Engineer: The target is the divalent-cation tolerance protein CutA from Insolitispirillum peregrinum: MSRQTETDVQILYCTAADQQQALAIGQSLVDARLAACVNILGPMTSIYRWEDKTETSVEVAFIVKTTTECVDLAISLIKNMHSYELPCIVTVPVSGGCGDFLSWIRQSVAR

The starting antibody Fv, with each chain numbered sequentially, is: VH: QVQLQESGPGLVKPSETLSLTCTVSGGLEKGSSFSWIRQPPGKGLEWIGYIFVIGVAIYNPSLRSRVTISVDTSKNQFSLKLSSVTAADTAVYYCARERSVYGPSSPRDIIWGQGTMVTVSS VL: DIQMTQSPSSLSASVGDRVTITCQASQDIYLFLNWYQQKPGKAPKLLIYDASRLQTGVPSRFSGSGSGTDFTFTISSLQPEDIATYYCQQYGSVPPTFGLGTKVDIK

Predicted complex (target, then binder):
Amino acid sequence: MSRQTETDVQILYCTAADQQQALAIGQSLVDARLAACVNILGPMTSIYRWEDKTETSVEVAFIVKTTTECVDLAISLIKNMHSYELPCIVTVPVSGGCGDFLSWIRQSVAR
Amino acid sequence: QVQLQESGPGLVKPSETLSLTCTVSGGLEKGSSFSWIRQPPGKGLEWIGYIFVIGVAIYNPSLRSRVTISVDTSKNQFSLKLSSVTAADTAVYYCARERSVYGPSSPRDIIWGQGTMVTVSS
Amino acid sequence: DIQMTQSPSSLSASVGDRVTITCQASQDIYLFLNWYQQKPGKAPKLLIYDASRLQTGVPSRFSGSGSGTDFTFTISSLQPEDIATYYCQQYGSVPPTFGLGTKVDIK
């Protein structure tokens, strides 16, 4: 069997339409114990293609720190609150890190 | 076509609780948020707070100790309670809905109710 | 709270004139600014969001610009139906806050 290249810790990279939405989603995730913490990184400009045009928009980026077991429920909660029908919610597996911090994440979320 | 309608008593006595309901004719869709905003006569607008369909609310800190916003999905309504009112709470109260849109390039989908006047008087 | 300072408080102009209203935020709000139009007895109507993006169905004579703390709203050619009070509103921080409004009249 291959050696583990990942932990059971996940990061969700997400965007929100504005600061109010990012705050509301972040508080809900932590209160529901679906995230250990949420980092709101602040405003950004998004550049993307849609219908053969390059478009720009204004958003707020945020990061969710959680476990593999919580990811599906965390995604569901984010979708239920999000002002976009197609929200940016992507997972990034954590390959390692400070052991005490990873343990704190595991202890902070529901089993 | 979706419409929002505020309802409730137009006259409230000082120290009592102001209660308003906003009925959303098209229903309460997930991803939507619902706001209360007020405008004292001849003055500017003040945001009171908003609530998501799942029941998570965010309030104006200046009103936080006196305000509760709630949602009743079975009745397609969301409500405002403002306790311990004074004459300073006399205003037109608006409800508003922002609906989910496809993505960040989409125009915002915001609808306001017509407003209801609430007078606080002995 | 972020204070929004809107200028002027009122103005009168002729049909066809260019009208400019300014709004200054007490803190950096990036591009998170709305412009609303309110006619007497009516709810506010969103004209511009994200500082410069026109809402669907809003005539192109309305425009907005600026970022950070200093924002400008322009009516390129004033029409009789544009008589209203105009408000800026920031949503870069909680709570969202409004300017005190600019009343626009026709001479």

Analyst: The structures and binding effects described here, however plausible, are computed rather than measured.

Engineer: What does light-chain F32->I do?

Analyst: F32 rests against target D18, P43, V58 and V60. The mutation is predicted to impair binding. No reliable pose emerges, but isoleucine probably cannot cover this patch as a flat ring does.

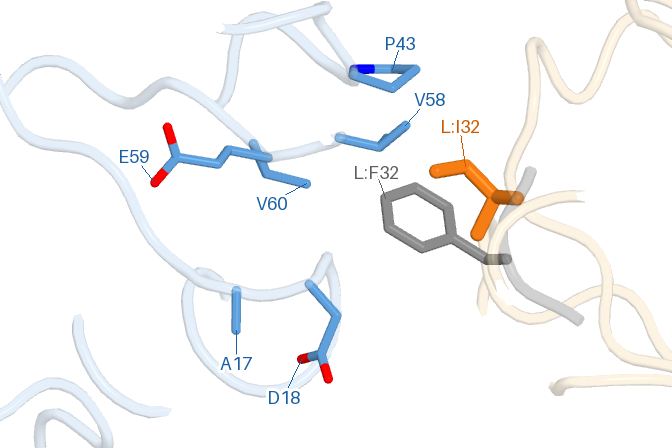
Light-chain F32->I near target D18, P43, V58 and V60, with the old side chain gray, the new one orange and target residues blue. Throughout, dashed lines are the polar contacts of just the one model drawn; only those that persist from model to model count as bonds in the text.

Engineer: How about heavy-chain S100->R + light-chain D50->Q?

Analyst: S100 hydrogen-bonds to the target's H82 backbone and touches S83, while D50 grazes target V58. The modelled interface improves greatly, and this becomes the baseline. R100 bonds to the backbone of target K79, N80 and H82 and lies along S83, Y84 and E85; Q50 meets target S57 and V58. Arginine plausibly suits the exposed carbonyls at a helix end, though either mutation could contribute.

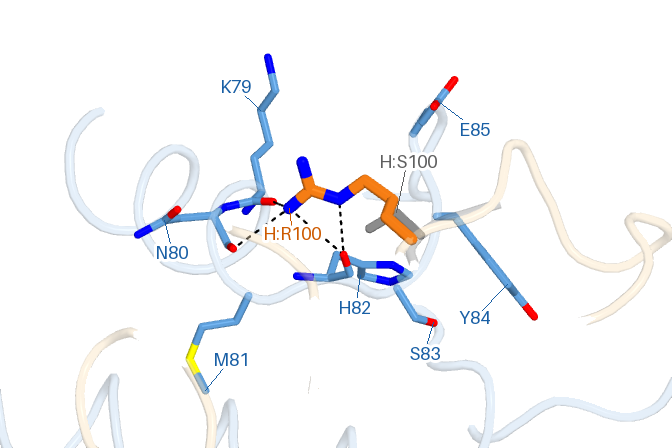
Heavy-chain S100->R beside target K79 through E85.

Engineer: And heavy-chain R100->N + light-chain G92->H?

Analyst: R100 makes those backbone bonds, and G92 just reaches target Q19. This variant is a much poorer predicted binder. N100 keeps only the contact with target S83, and H92 skims target Q19 and P43. Asparagine seems too short to replace arginine, although the histidine may also cost something.

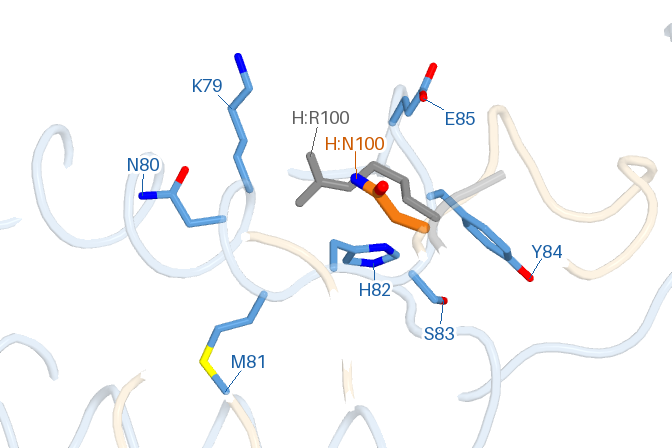
Heavy-chain R100->N with target K79, N80, H82 and S83.

Engineer: What happens with heavy-chain V101->Q?

Analyst: V101 pairs backbone to backbone with target S83 and E85. The mutation is computed to be unfavorable. Glutamine keeps that pairing and adds contact with target Y84, so the contacts do not explain the loss.

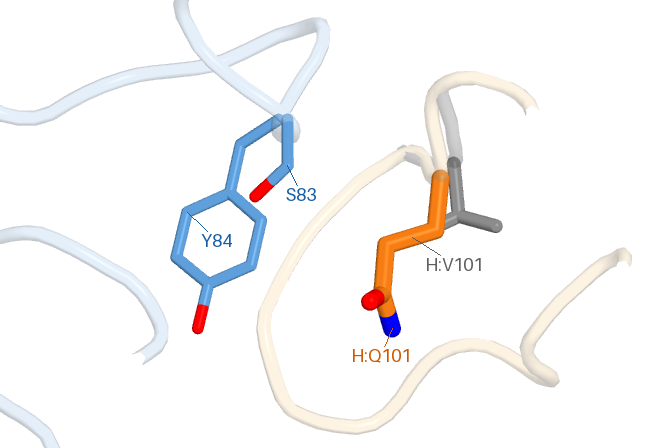
Heavy-chain V101->Q next to target S83 and Y84.

Engineer: What about heavy-chain S105->A + light-chain F32->M?

Analyst: S105 hydrogen-bonds to target Y48 and E55 and touches W50; F32 covers target D18, P43 and V58 through V60. The modelled interface deteriorates sharply. A105 contacts target Y48 and W50, bonding to Y48 through its backbone, while M32 loses target D18. Removing the hydroxyl, the ring or both could be responsible.

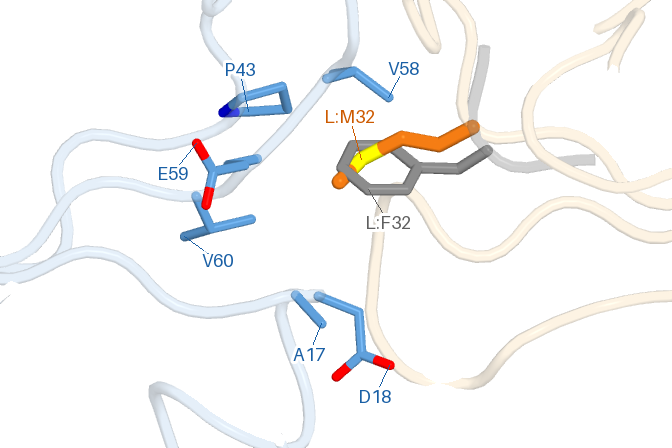
Light-chain F32->M among target D18, P43, V58 and V60.

Engineer: And heavy-chain S105->R by itself?

Analyst: This replaces the hydroxyl that bonds to target Y48 and E55. Predicted binding is about the same, so serine stays. Arginine forms a salt bridge with target E55 and lies against Y48 and W50, apparently trading one polar interaction for a comparable one.

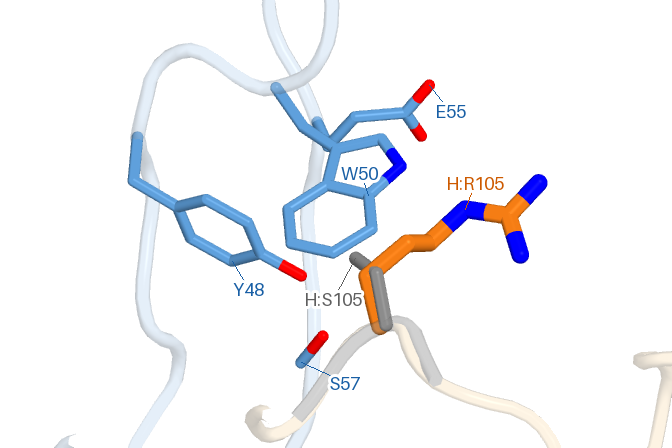
Heavy-chain S105->R with target Y48, W50 and E55.

Engineer: How does heavy-chain I54->H + R100->L fare?

Analyst: I54 touches target M81, and R100 bonds to the nearby target backbone. The pair is computed to be strongly unfavorable, with no dependable pose. Leucine cannot make arginine's side-chain hydrogen bonds, and histidine may suit methionine less well, but their effects cannot be separated.

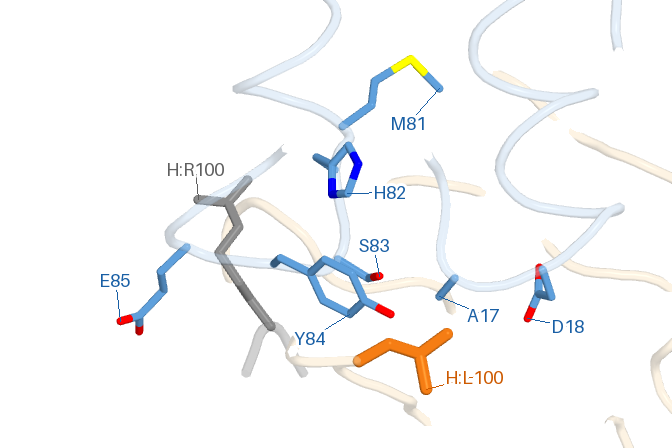
Heavy-chain R100->L, laid onto the earlier design's pose, near target M81 through E85.

Engineer: What does light-chain V94->N change?

Analyst: V94 sits against target Q20 and L23. Computed binding hardly moves, and the baseline stands. Asparagine hydrogen-bonds to target Q20 and still touches L23; the new bond may merely repay the cost of taking an amide out of water.

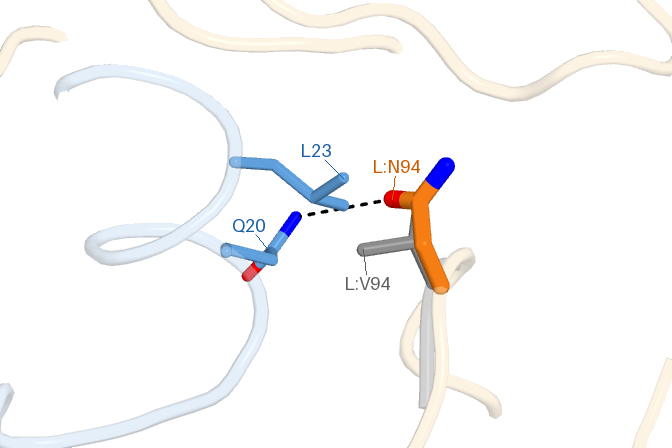
Light-chain V94->N beside target Q20 and L23.

Engineer: And heavy-chain P104->W + light-chain V94->T?

Analyst: P104 nestles among target Y48, E59 and Y84, while V94 meets target Q20 and L23. These mutations are predicted to impair binding severely, and the pose is uncertain. Tryptophan may crowd the site or reshape the loop, though threonine's share is unknown.

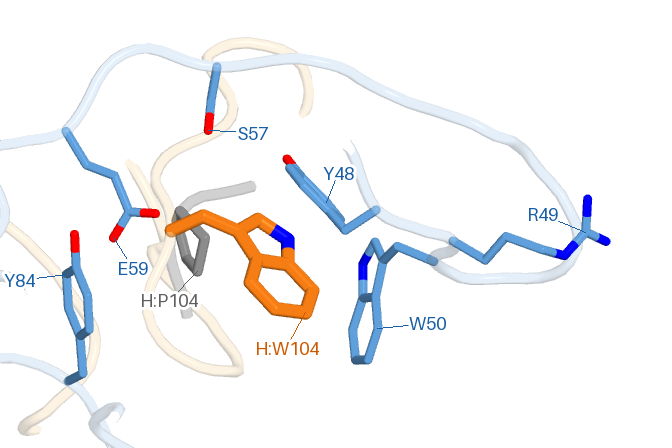
Heavy-chain P104->W amid target Y48, W50, E59 and Y84.

Engineer: What comes of heavy-chain F52->L + I58->L?

Analyst: In CDR-H2, F52 contacts target A24 and M81, and I58 contacts target L23 and A24. The variant is an equivalent predicted binder and is not kept. L52 retains only target M81, while L58 meets target Q20 and A24. This helical surface seems to tolerate some hydrophobic rearrangement.

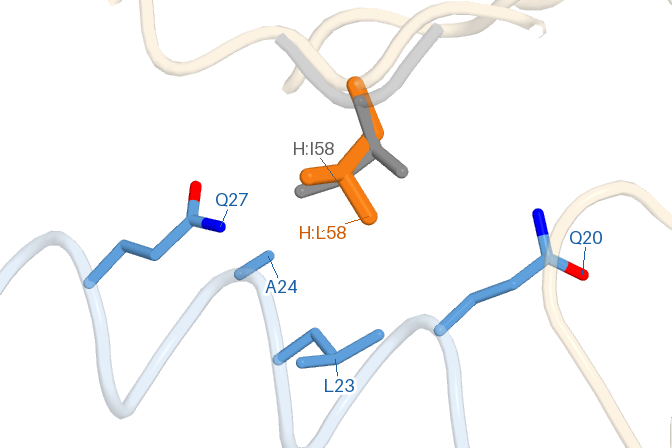
Heavy-chain I58->L facing target Q20, L23, A24 and Q27.

Engineer: How about heavy-chain S105->A + light-chain R53->Y?

Analyst: Both old residues engage target E55, S105 by a hydrogen bond and R53 by a salt bridge. The result is a far poorer predicted binder. A105 contacts target Y48 and W50, and Y53 preserves a bond to the target's T56 backbone, but neither engages E55. Leaving that carboxylate without these partners is a likely cause.

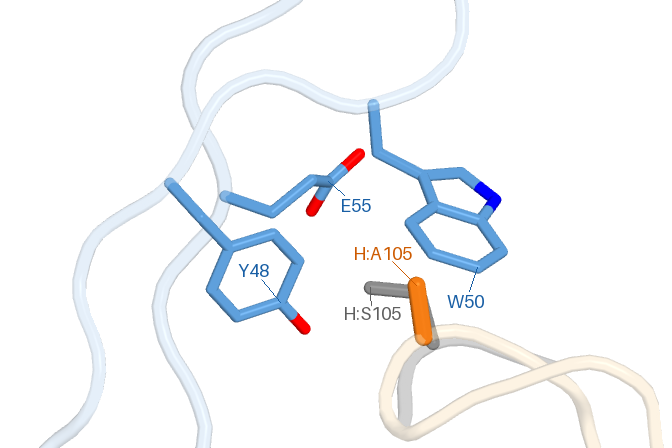
Heavy-chain S105->A near target Y48, W50 and E55.

Engineer: And heavy-chain V56->I + Y102->F?

Analyst: V56 touches target A24 and M81; Y102 leans on target W50 and L86 and pairs with the backbone of E85 and L86. The computed effect is neutral, leaving the baseline in place. I56 meets target A24 and S28, and F102 keeps tyrosine's contacts, suggesting the hydroxyl is dispensable.

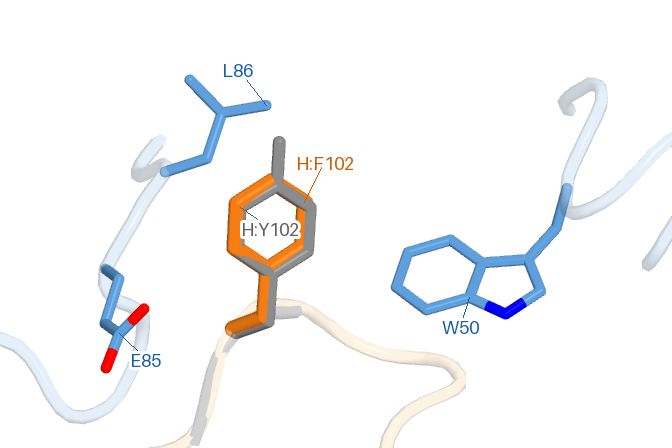
Heavy-chain Y102->F with target W50, E85 and L86.

Engineer: What does heavy-chain P104->M do alone?

Analyst: The proline sits between target Y48, E59 and Y84. The modelled interface deteriorates markedly, and no trustworthy pose remains. Since both methionine and the tryptophan variant fare badly, proline's compactness or its constraint on the backbone probably matters.

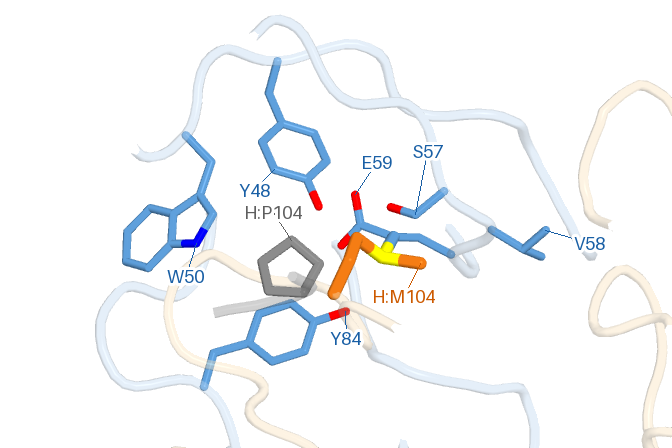
Heavy-chain P104->M among target Y48, E59 and Y84.

Engineer: What about heavy-chain Y102->M + light-chain G92->S?

Analyst: Y102 lies against target W50 and L86, and G92 brushes target Q19. Predicted binding is essentially unchanged, and neither mutation is carried forward. M102 touches target W50 and E85 with its backbone bonds intact, while S92 stays peripheral. An aromatic ring appears optional at heavy-chain 102.

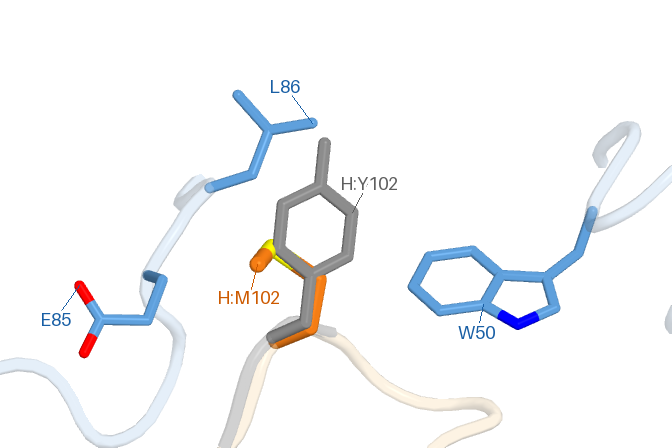
Heavy-chain Y102->M beside target W50, E85 and L86.

Engineer: And heavy-chain V56->N + light-chain F32->Y?

Analyst: V56 contacts target A24 and M81, and F32 spans the patch around target P43 and V58. The modelled interface holds level, so the baseline stays. N56 only grazes the target, whereas Y32 covers most of the patch and bonds to the target's A17 backbone. That fits a preference for a ring, although opposing effects could be cancelling.

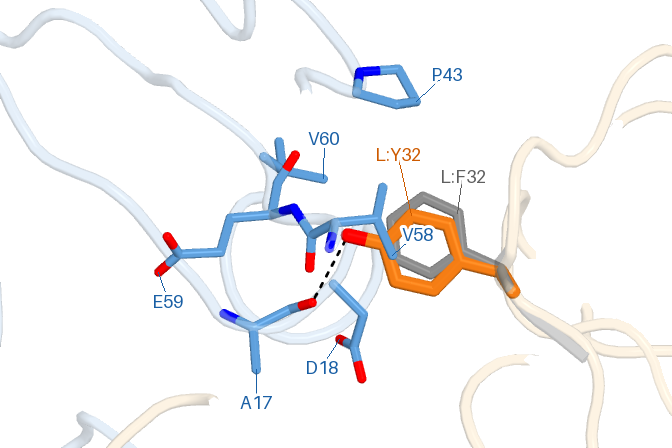
Light-chain F32->Y with target A17, D18, P43 and V58.

Engineer: How does heavy-chain I58->L + light-chain V94->H fare?

Analyst: I58 rests on target L23 and A24, and V94 on target Q20 and L23. The pair is computed to be favorable and becomes the baseline. Both new side chains contact target Q20 and L23, and the H94 backbone bonds to target Q19. They may fit this helix better together, but neither can take sole credit.

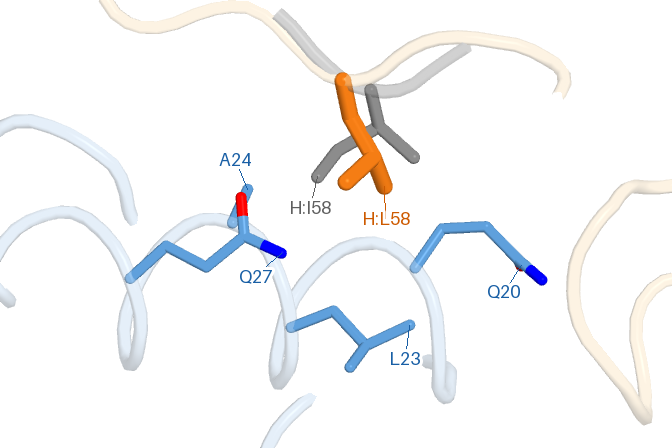
Heavy-chain I58->L alongside target Q20, L23 and A24.

Engineer: What happens with light-chain H94->L?

Analyst: H94 has those contacts with target Q19, Q20 and L23. Expected binding is similar, and histidine stays. Leucine makes only glancing contact, but the backbone of light-chain S93 gains a bond to target Q20, perhaps compensating. Histidine itself therefore seems inessential.

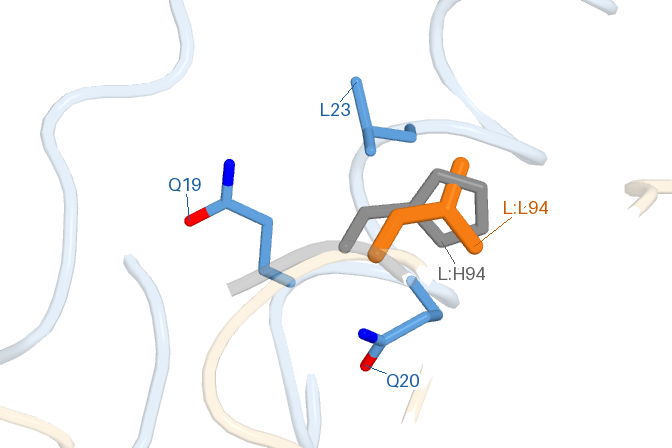
Light-chain H94->L near target Q19, Q20 and L23.

Engineer: And heavy-chain G103->R?

Analyst: G103 scarcely reaches target W50 and Y84. The mutation is predicted to improve binding and is kept. Arginine lies against target Y48 and W50 and forms a salt bridge with E55. The backbones of heavy-chain P104 and S105 gain bonds to target S57, while heavy-chain R100 and Y102 lose bonds to target N80 and E85, respectively. Placing a cation beside aromatic rings and an acid probably outweighs those losses.

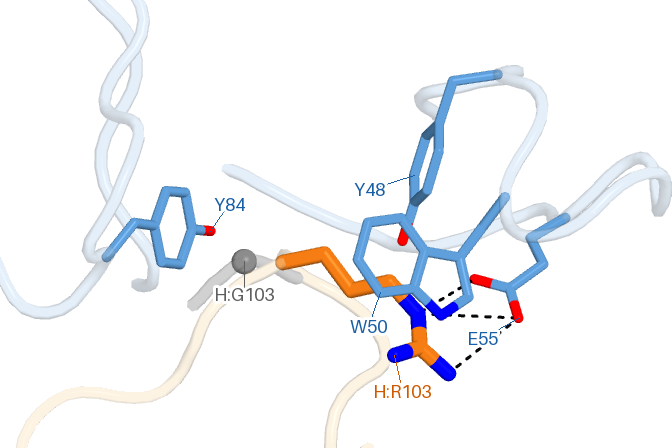
Heavy-chain G103->R with target Y48, W50, E55 and Y84.

Engineer: Which design is best overall?

Analyst: It carries heavy-chain I58->L + S100->R + G103->R and light-chain D50->Q + V94->H. It is a far better predicted binder than the start, with a confidently modelled interface.

Its sequence is: VH: QVQLQESGPGLVKPSETLSLTCTVSGGLEKGSSFSWIRQPPGKGLEWIGYIFVIGVALYNPSLRSRVTISVDTSKNQFSLKLSSVTAADTAVYYCARERRVYRPSSPRDIIWGQGTMVTVSS VL: DIQMTQSPSSLSASVGDRVTITCQASQDIYLFLNWYQQKPGKAPKLLIYQASRLQTGVPSRFSGSGSGTDFTFTISSLQPEDIATYYCQQYGSHPPTFGLGTKVDIK

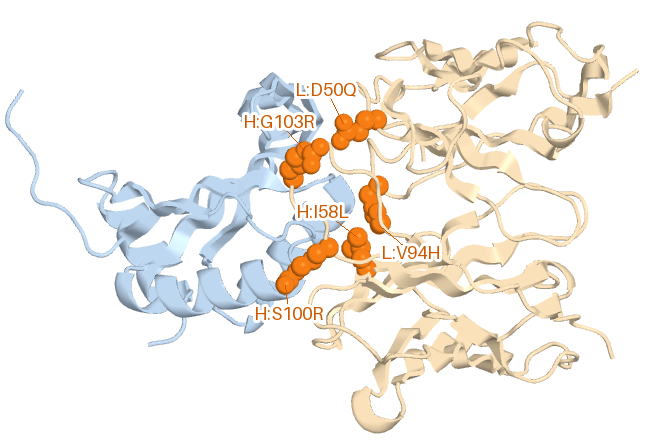
The whole final complex, with the target pale blue, the binder pale orange and side chains that differ from the start as orange spheres.

Engineer: What does this target want from a binder?

Analyst: The predictions favor an interface centered on heavy-chain CDR-H3: arginine at 100 for the target backbone around K79 and H82, valine at 101, arginine at 103 for target Y48, W50 and E55, and proline at 104. Heavy-chain 102 accepts several large hydrophobic side chains, while 105 seems to prefer a hydrogen-bond donor for target E55.

They also favor an aromatic ring at light-chain 32, over target P43 and V58. Heavy-chain 52, 54 and 58 supply hydrophobic contact with the target's helices, and light-chain 94 tolerates varied chemistry near target Q20 and L23. The predictions argue against enlarging heavy-chain P104, putting glutamine at heavy-chain 101 or removing the light-chain F32 ring. Less certainly, because the evidence comes from paired mutations, they disfavor shortening heavy-chain R100 or stripping target E55 of its polar partners.